A helical minibinder against a Rhizobiaceae spike base protein

The target, a spike base protein of the RCAP_Rcc01079 family from Rhizobiaceae: MSDTFSDSAKRASAVTASDVTVVDCQAVYVGGAGNLAVQHYDGGPTITYTAIAVGVVHRISAYRIMAATTATAIVALY

The starting design, a minibinder of 69 residues: SNEEERIRRKFAALGARFAAKLKAGGGSSEDILRVVRLFQQMNEALERGASDEEMWRILREIEEVLNRM

The two are predicted to dock like this:
Amino acid sequence: MSDTFSDSAKRASAVTASDVTVVDCQAVYVGGAGNLAVQHYDGGPTITYTAIAVGVVHRISAYRIMAATTATAIVALY
Amino acid sequence: SNEEERIRRKFAALGARFAAKLKAGGGSSEDILRVVRLFQQMNEALERGASDEEMWRILREIEEVLNRM
């Protein structure tokens, strides 16, 4: 069963992957195929979610969406 | 079926348009959130095998939001 966080989210913002920009979001929508590289907390390791499912919202808390990300059409949800 | 192929092709095209709008910095938070919700609705419709009529209705709504973004 898919997570319906998009129904409760109050704000959405387009994401440009960056090793410095803080997004600090509660969920991530991915529209274009690729890998999602996430730093879950400041100072933490980069965790790469390979071939992440597209067209859906993932309940992934992300402090940063790292520049190594190859997935596209990324939306942070708050 | 041929209609399902057309539906899936249109859905992919709208996905590409959404990606382009996001890259260009287009769309308010509200519009972006609505498109995300509609994509989820469309994926759910595809998964359960919803009618062509329902799926075209969702696709038209996505396109309407993208046009004003």

The site was a largely nonpolar surface formed by the target's strands and adjoining loops, and the binder laid two helices across it. From the first helix, F18 rested on target Y29, and L22 on target A14, A73 and V75. From the second, I32 met target A12 and V75, L33 lay along target A9, K10 and A12, V36 touched target Y29 and V75, and F39 also leaned on target Y29.

The polar contacts went mostly to the target's main chain. Binder S29 hydrogen-bonded to the backbone of target A12, binder R37 to that of target S6, D7 and A9, and binder N43 to that of target G55. Binder Q40 bonded to target S6 and the backbone of target D3. All structures and changes in binding described here were predicted by computation, and none was measured.

1. Changing G to V at position 15 left predicted binding about where it was. The glycine, in the binder's first helix, had no consistent contact with the target. Valine just grazed target Y29 and G31, and binder F18 picked up target V75. Such light additions apparently counted for little, and the starting design was retained.

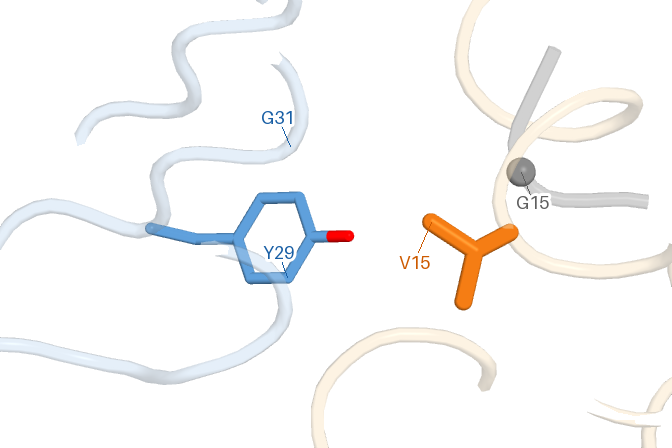
G to V at binder position 15, with the old residue in gray, the new side chain in orange, and target Y29 and G31 in blue. These views use one predicted model apiece and draw its polar contacts as dashes; the discussion ignores those that don't recur across predictions.

2. The mutant with S to A at position 29 was far less likely to bind, by the model, and was set aside. Serine, near the start of the second helix, had hydrogen-bonded to the backbone of target A12, whereas the alanine version could not be placed on the target with confidence. Since alanine lacks only the hydroxyl, that bond probably helped fix the helix in position.

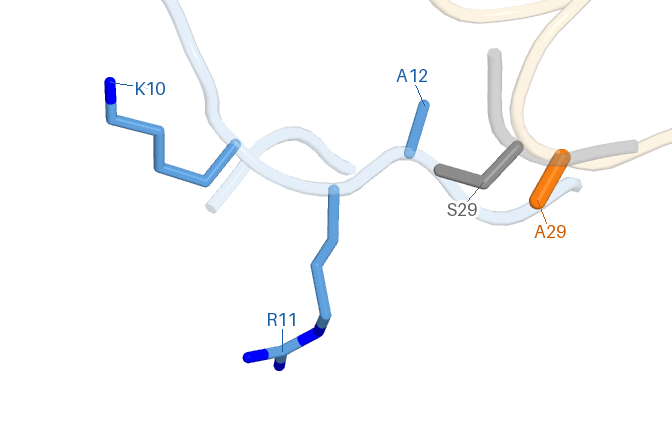
S to A at binder position 29, beside target K10, R11 and A12.

3. Mutating S to Y at position 29 gave a large predicted loss, so serine stayed. Again no reliable binding arrangement emerged. Tyrosine has a hydroxyl, but carries it at the far end of a bulky ring, where it could hardly reproduce serine's bond to target A12. Together with the alanine result, this suggested that the position needed a side chain both small and able to hydrogen-bond.

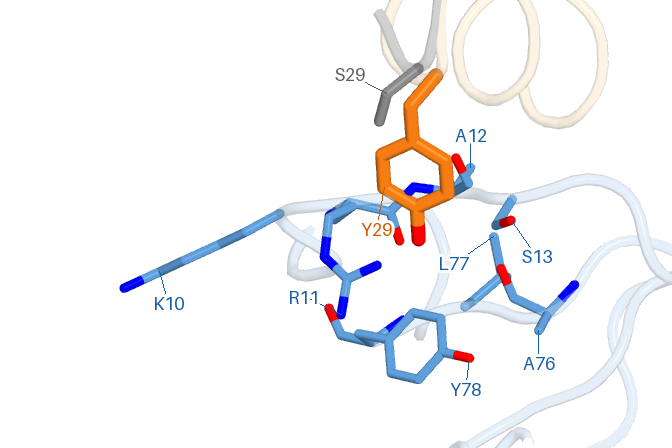
S to Y at binder position 29, overlaid on the earlier design's pose, near target K10 to S13 and A76 to Y78.

4. With F to R at position 11, the design was predicted to bind better, and it became the best design so far. Neither residue made a lasting contact with the target from this spot on the first helix, and the one new contact was between binder N43 and target V56. Arginine generally suits an exposed helix surface better than phenylalanine does, but the contacts offered no clear explanation for the gain.

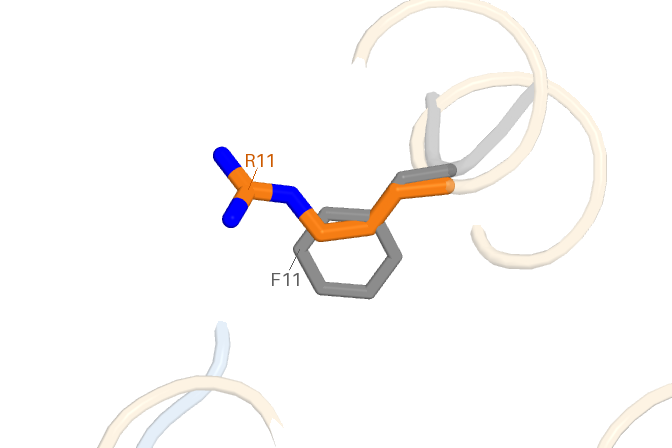
F to R at binder position 11, with no target residue near enough to be shown.

5. The mutation I to K at position 32 came out far behind in the prediction and was dropped. Isoleucine had sat against target A12 and V75, in the nonpolar part of the site. Lysine only brushed target A12 and A14 and no longer engaged V75. The likely cost was the lost hydrophobic packing, along with a charge placed where those side chains could not compensate for it.

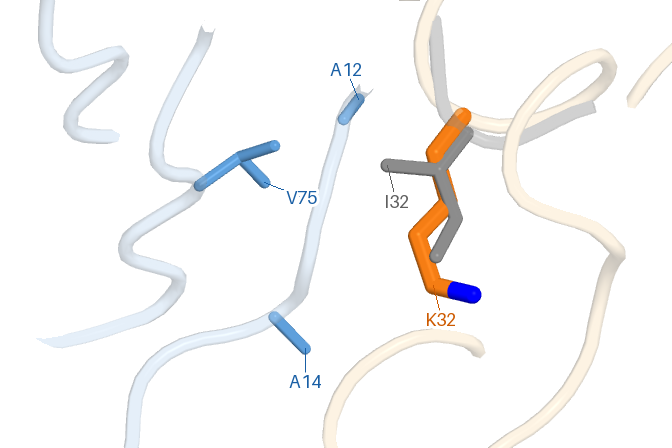
I to K at binder position 32, with target A12, A14 and V75.

6. Exchanging L to Q at position 33 was expected to make a much weaker binder, and leucine was kept. It had lain along target A9, K10 and A12, but with glutamine the model found no dependable placement for the binder. The two side chains are of similar size, so the trouble was plausibly the polar amide, which is costly to remove from water unless it finds hydrogen-bond partners.

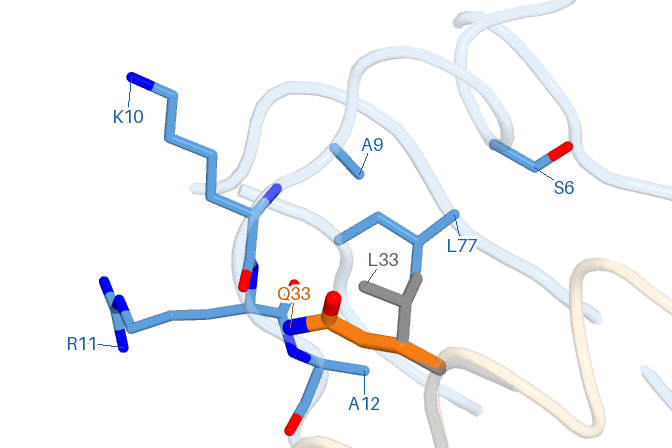
L to Q at binder position 33, superimposed on the earlier design's pose, among target S6, A9 to A12 and L77.

7. A mutant carrying I to D at position 32 was predicted to bind worse and was not taken forward. Like lysine, aspartate traded the packing against target A12 and V75 for glancing contact with target A12 and A14. The loss was smaller than with lysine, for reasons the contacts did not reveal. With both charges disfavored, the simplest reading was that this patch preferred a hydrophobic partner.

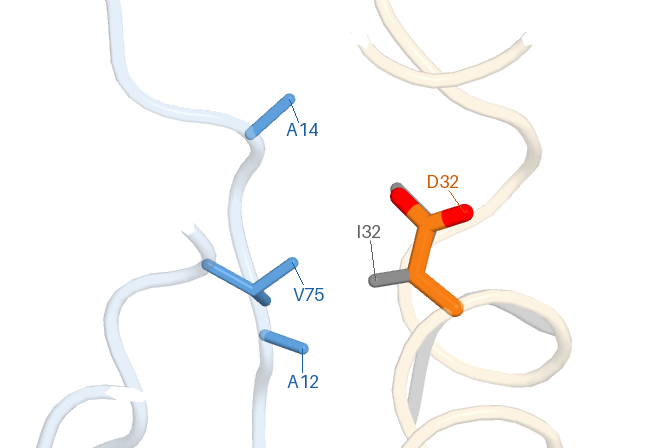
I to D at binder position 32, facing target A12, A14 and V75.

8. Reversing a charge, R to E at position 37, made binding less likely by the model, so arginine remained. It had touched target S6 and hydrogen-bonded to the backbone of target S6, D7 and A9. Glutamate cannot donate such bonds, and it brought its negative charge close to that of target D7. Binder N43 also lost contact with target V56. Both the missing bonds and the repulsion could have contributed.

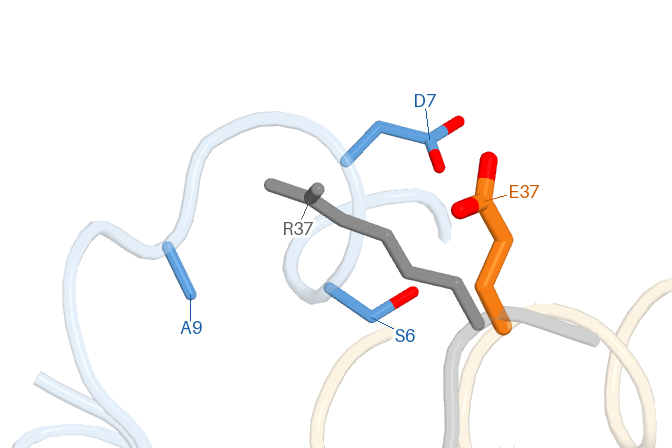
R to E at binder position 37, next to target S6, D7 and A9.

9. The mutation G to V at position 15, now made with arginine at binder position 11, produced a predicted gain and was carried forward in the best design so far. Where glycine had made no steady contact, valine settled against target G31 and G55, and binder R11 gained a hydrogen bond to the backbone of target G55. Some packing was given up, by binder L22 with target A14, binder R37 with target S6, and binder N43 with target V56. Glycines leave the target's main chain open to a compact nonpolar group, which may be why valine fitted. Because the same mutation had been neutral alongside phenylalanine at position 11, the valine and arginine appeared to work together.

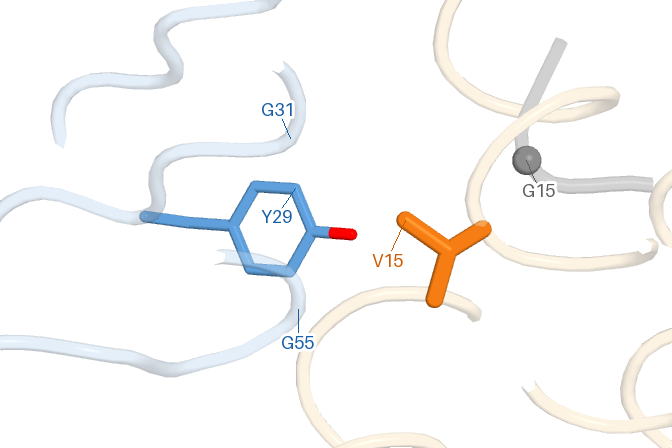
G to V at binder position 15, shown with target Y29, G31 and G55.

10. A large predicted loss followed from A to F at position 19, and the mutant was discarded. Alanine had only skimmed target A73, while phenylalanine pressed against target T72 and A73. Binder F18, L22 and R37 also gained contacts, with target V75, A14 and S6 respectively. However, binder R11 and V15 both let go of target G55, and binder V36 came off target L77. The ring seemed to have shifted the binder, adding contacts that were worth less than those it displaced.

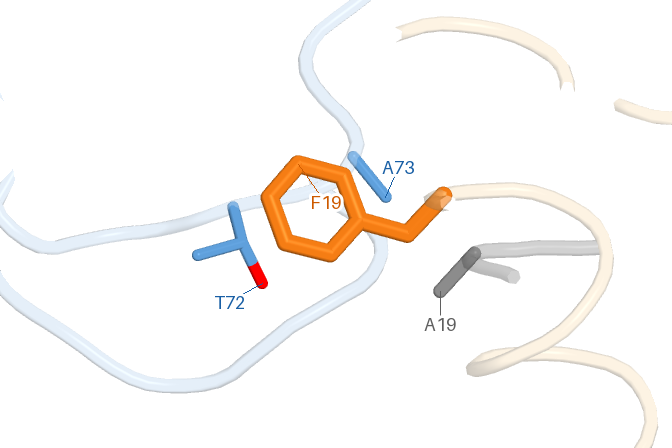
A to F at binder position 19, alongside target T72 and A73.

11. The mutant with L to I at position 33 was predicted to bind much worse and was not kept. Isoleucine preserved leucine's contacts with target A9, K10 and A12 and even added the target's R11, but binder V36, a helical turn away, lost target V75. Isoleucine branches closer to the backbone, which may have altered how the second helix seated. Being hydrophobic was evidently not enough here.

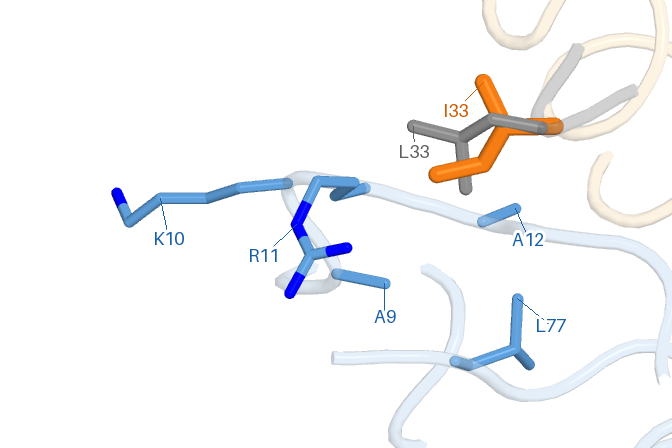
L to I at binder position 33, with target A9 to A12 and L77.

12. Adding a hydroxyl, F to Y at position 39, put the mutant far behind in the prediction, and phenylalanine stayed. Its firm contact with target Y29 gave way to marginal ones between tyrosine and target Y29 and G55. On the other helix, binder R11 lost its bond to target G55, and binder V15 lost target G31 and G55. There was probably no room for the hydroxyl without disturbing this whole corner of the interface.

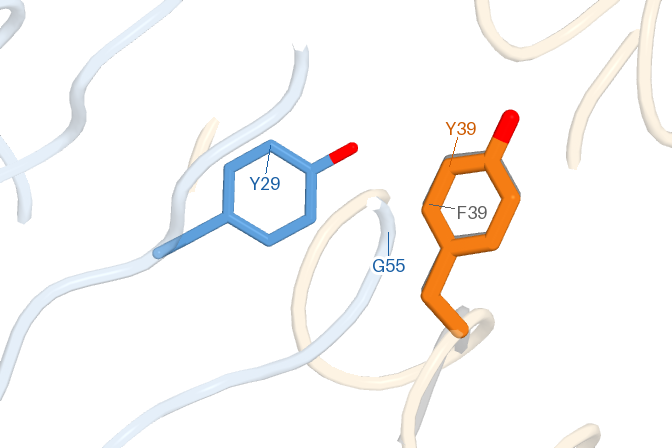
F to Y at binder position 39, near target Y29 and G55.

13. With N to F at position 43, the design was expected to be a weaker binder, so asparagine was retained. Its hydrogen bond to the backbone of target G55 was replaced by packing of the ring against target V56. Binder R37 regained target S6 and binder Q40 bonded to the backbone of target V57, while binder V15 slipped off target G55. The new contacts apparently did not repay what was lost at that glycine.

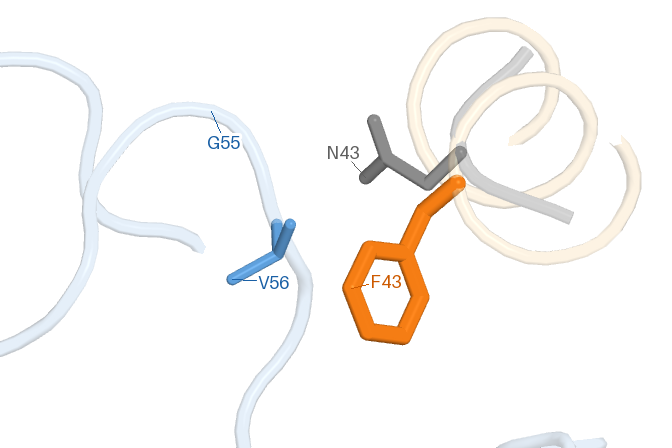
N to F at binder position 43, beside target G55 and V56.

14. By the model, R to W at position 11 made the design far less likely to bind, and it went no further. Arginine had been bonding to the backbone of target G55, whereas tryptophan found no stable contact. New packing of binder F18 with target V75 and binder R37 with target S6 did not compensate. A long, flexible hydrogen-bond donor could presumably reach backbone that the rigid indole could not.

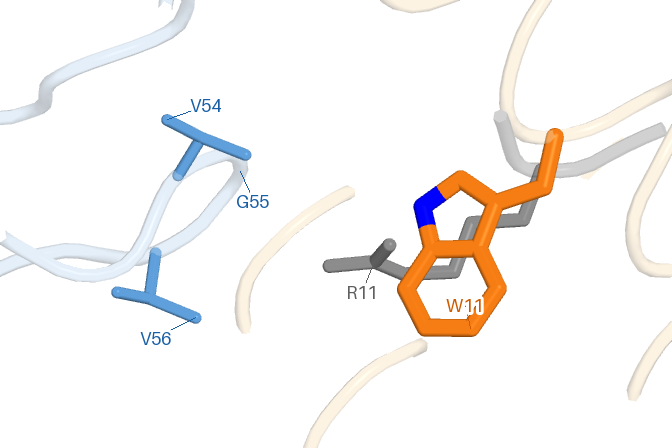
R to W at binder position 11, with target V54, G55 and V56.

15. Changing L to M at position 33 brought a large predicted loss, leaving leucine in place. Like isoleucine, methionine kept target A9, K10 and A12 and added the target's R11. Binder V36 again lost target V75, and this time binder F39 also lost target Y29. With glutamine, isoleucine and methionine all disfavored, leucine's particular shape seemed to matter for seating the rest of the helix.

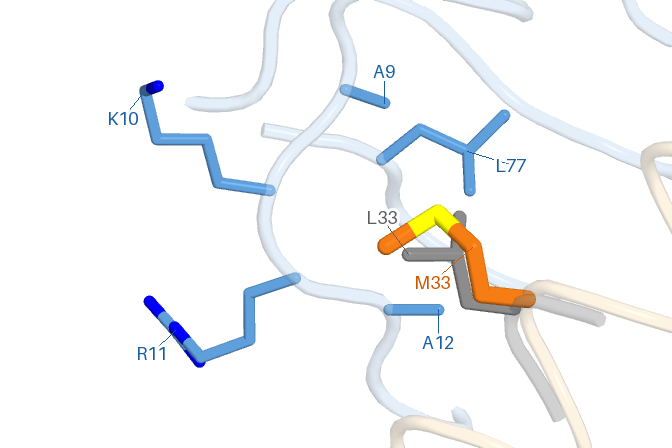
L to M at binder position 33, among target A9 to A12 and L77.

16. The mutant with R to V at position 11 was expected to be a far weaker binder and was set aside. Valine made no persistent contact, and its side chain could not replace the hydrogen bond to target G55. Binder V15 also came away from target G31 and G55, although binder R37 picked up target S6. This supported the idea that arginine helped hold this stretch of the first helix against the target.

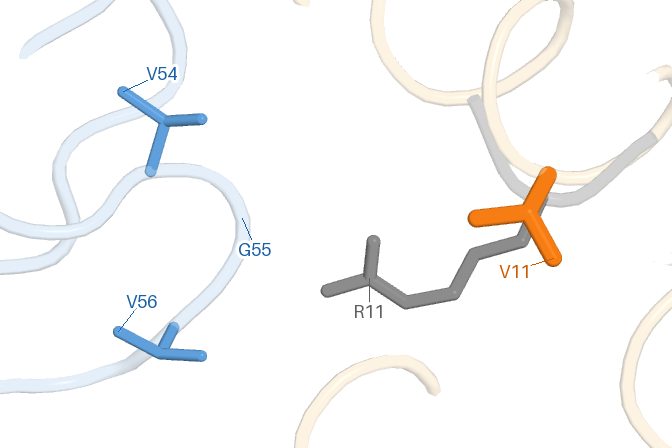
R to V at binder position 11, opposite target V54, G55 and V56.

17. Predicted binding was essentially unchanged by E to Q at position 44, so the best design so far kept its glutamate. That residue had rested against target S2 and hydrogen-bonded to its backbone, while glutamine made only faint contact with target S2 and D3. Chain ends are often mobile, which may explain why a bond to the target's N-terminal segment mattered so little.

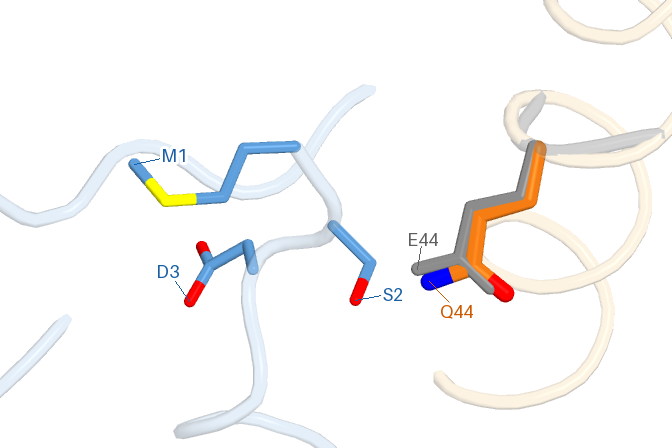
E to Q at binder position 44, next to target M1, S2 and D3.

18. The mutation N to L at position 43 came out behind in the prediction and was not adopted. Leucine gave up the bond to the backbone of target G55 and scarcely reached target V56, while binder R37 gained target S6. Leucine is much closer to asparagine in shape than phenylalanine is, so the two losses together pointed to the missing amide more than to excess bulk.

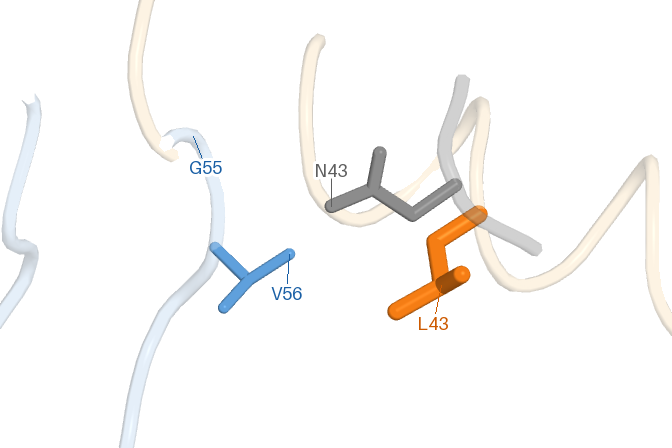
N to L at binder position 43, shown with target G55 and V56.

19. A mutant carrying G to N at position 27 was predicted to bind better and became the best design so far. The position lay in the loop between the first two helices, where neither residue held any steady contact with the target. The only change at the interface was that binder V36 lost target V75, so the contacts did not account for the gain. Asparagine tolerates some of the backbone conformations typical of glycine while being less flexible, and it may have steadied this glycine-rich turn.

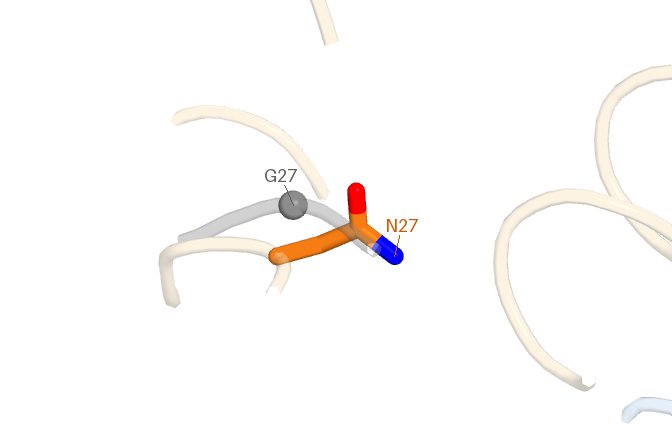
G to N at binder position 27, with no target residue close enough to appear.

The best design overall combined F to R at position 11, G to V at position 15 and G to N at position 27. It was predicted to bind far better than the starting design, and its interface was modelled with confidence.

Its sequence: SNEEERIRRKRAALVARFAAKLKAGGNSSEDILRVVRLFQQMNEALERGASDEEMWRILREIEEVLNRM

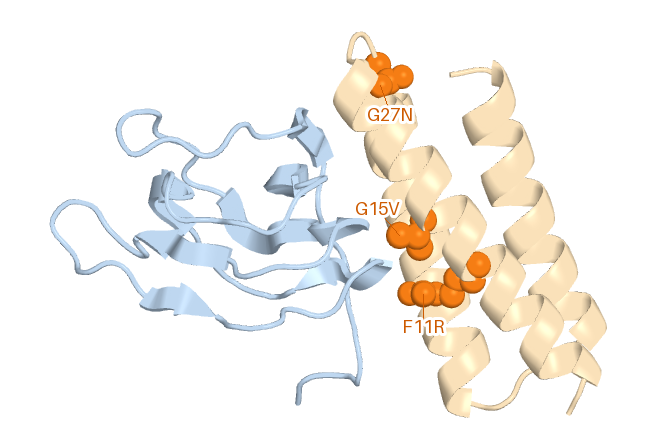
The whole final complex, with the target in pale blue, the binder in pale orange, and the side chains that differ from the start as orange spheres.

For this target, the predictions favored a closely fitted hydrophobic center on the binder: isoleucine at 32 against target A12 and V75, leucine at 33 along target A9, K10 and A12, and phenylalanine at 39 on target Y29. Binder F18, L22 and V36 completed that surface, though they were never varied. Around it, the model preferred side chains able to hydrogen-bond to the target's backbone, namely a small serine at 29 for target A12, arginine at 37 for target A9, and asparagine at 43 and arginine at 11 for target G55. Valine at 15, over target G31 and G55, helped once arginine was present at 11, and asparagine was preferred to glycine at 27 in the binder's loop.

The predictions argued against a charge of either sign at binder position 32, an acid at 37 near target D7, and nonpolar or aromatic replacements for the hydrogen-bonding residues at 11, 29 and 43. They also disfavored a bulky ring at 19 and even conservative substitutions at 33 and 39. Extra contacts alone were a poor guide: the designs favored by the model preserved the fit of the second helix while engaging target G55 from both helices.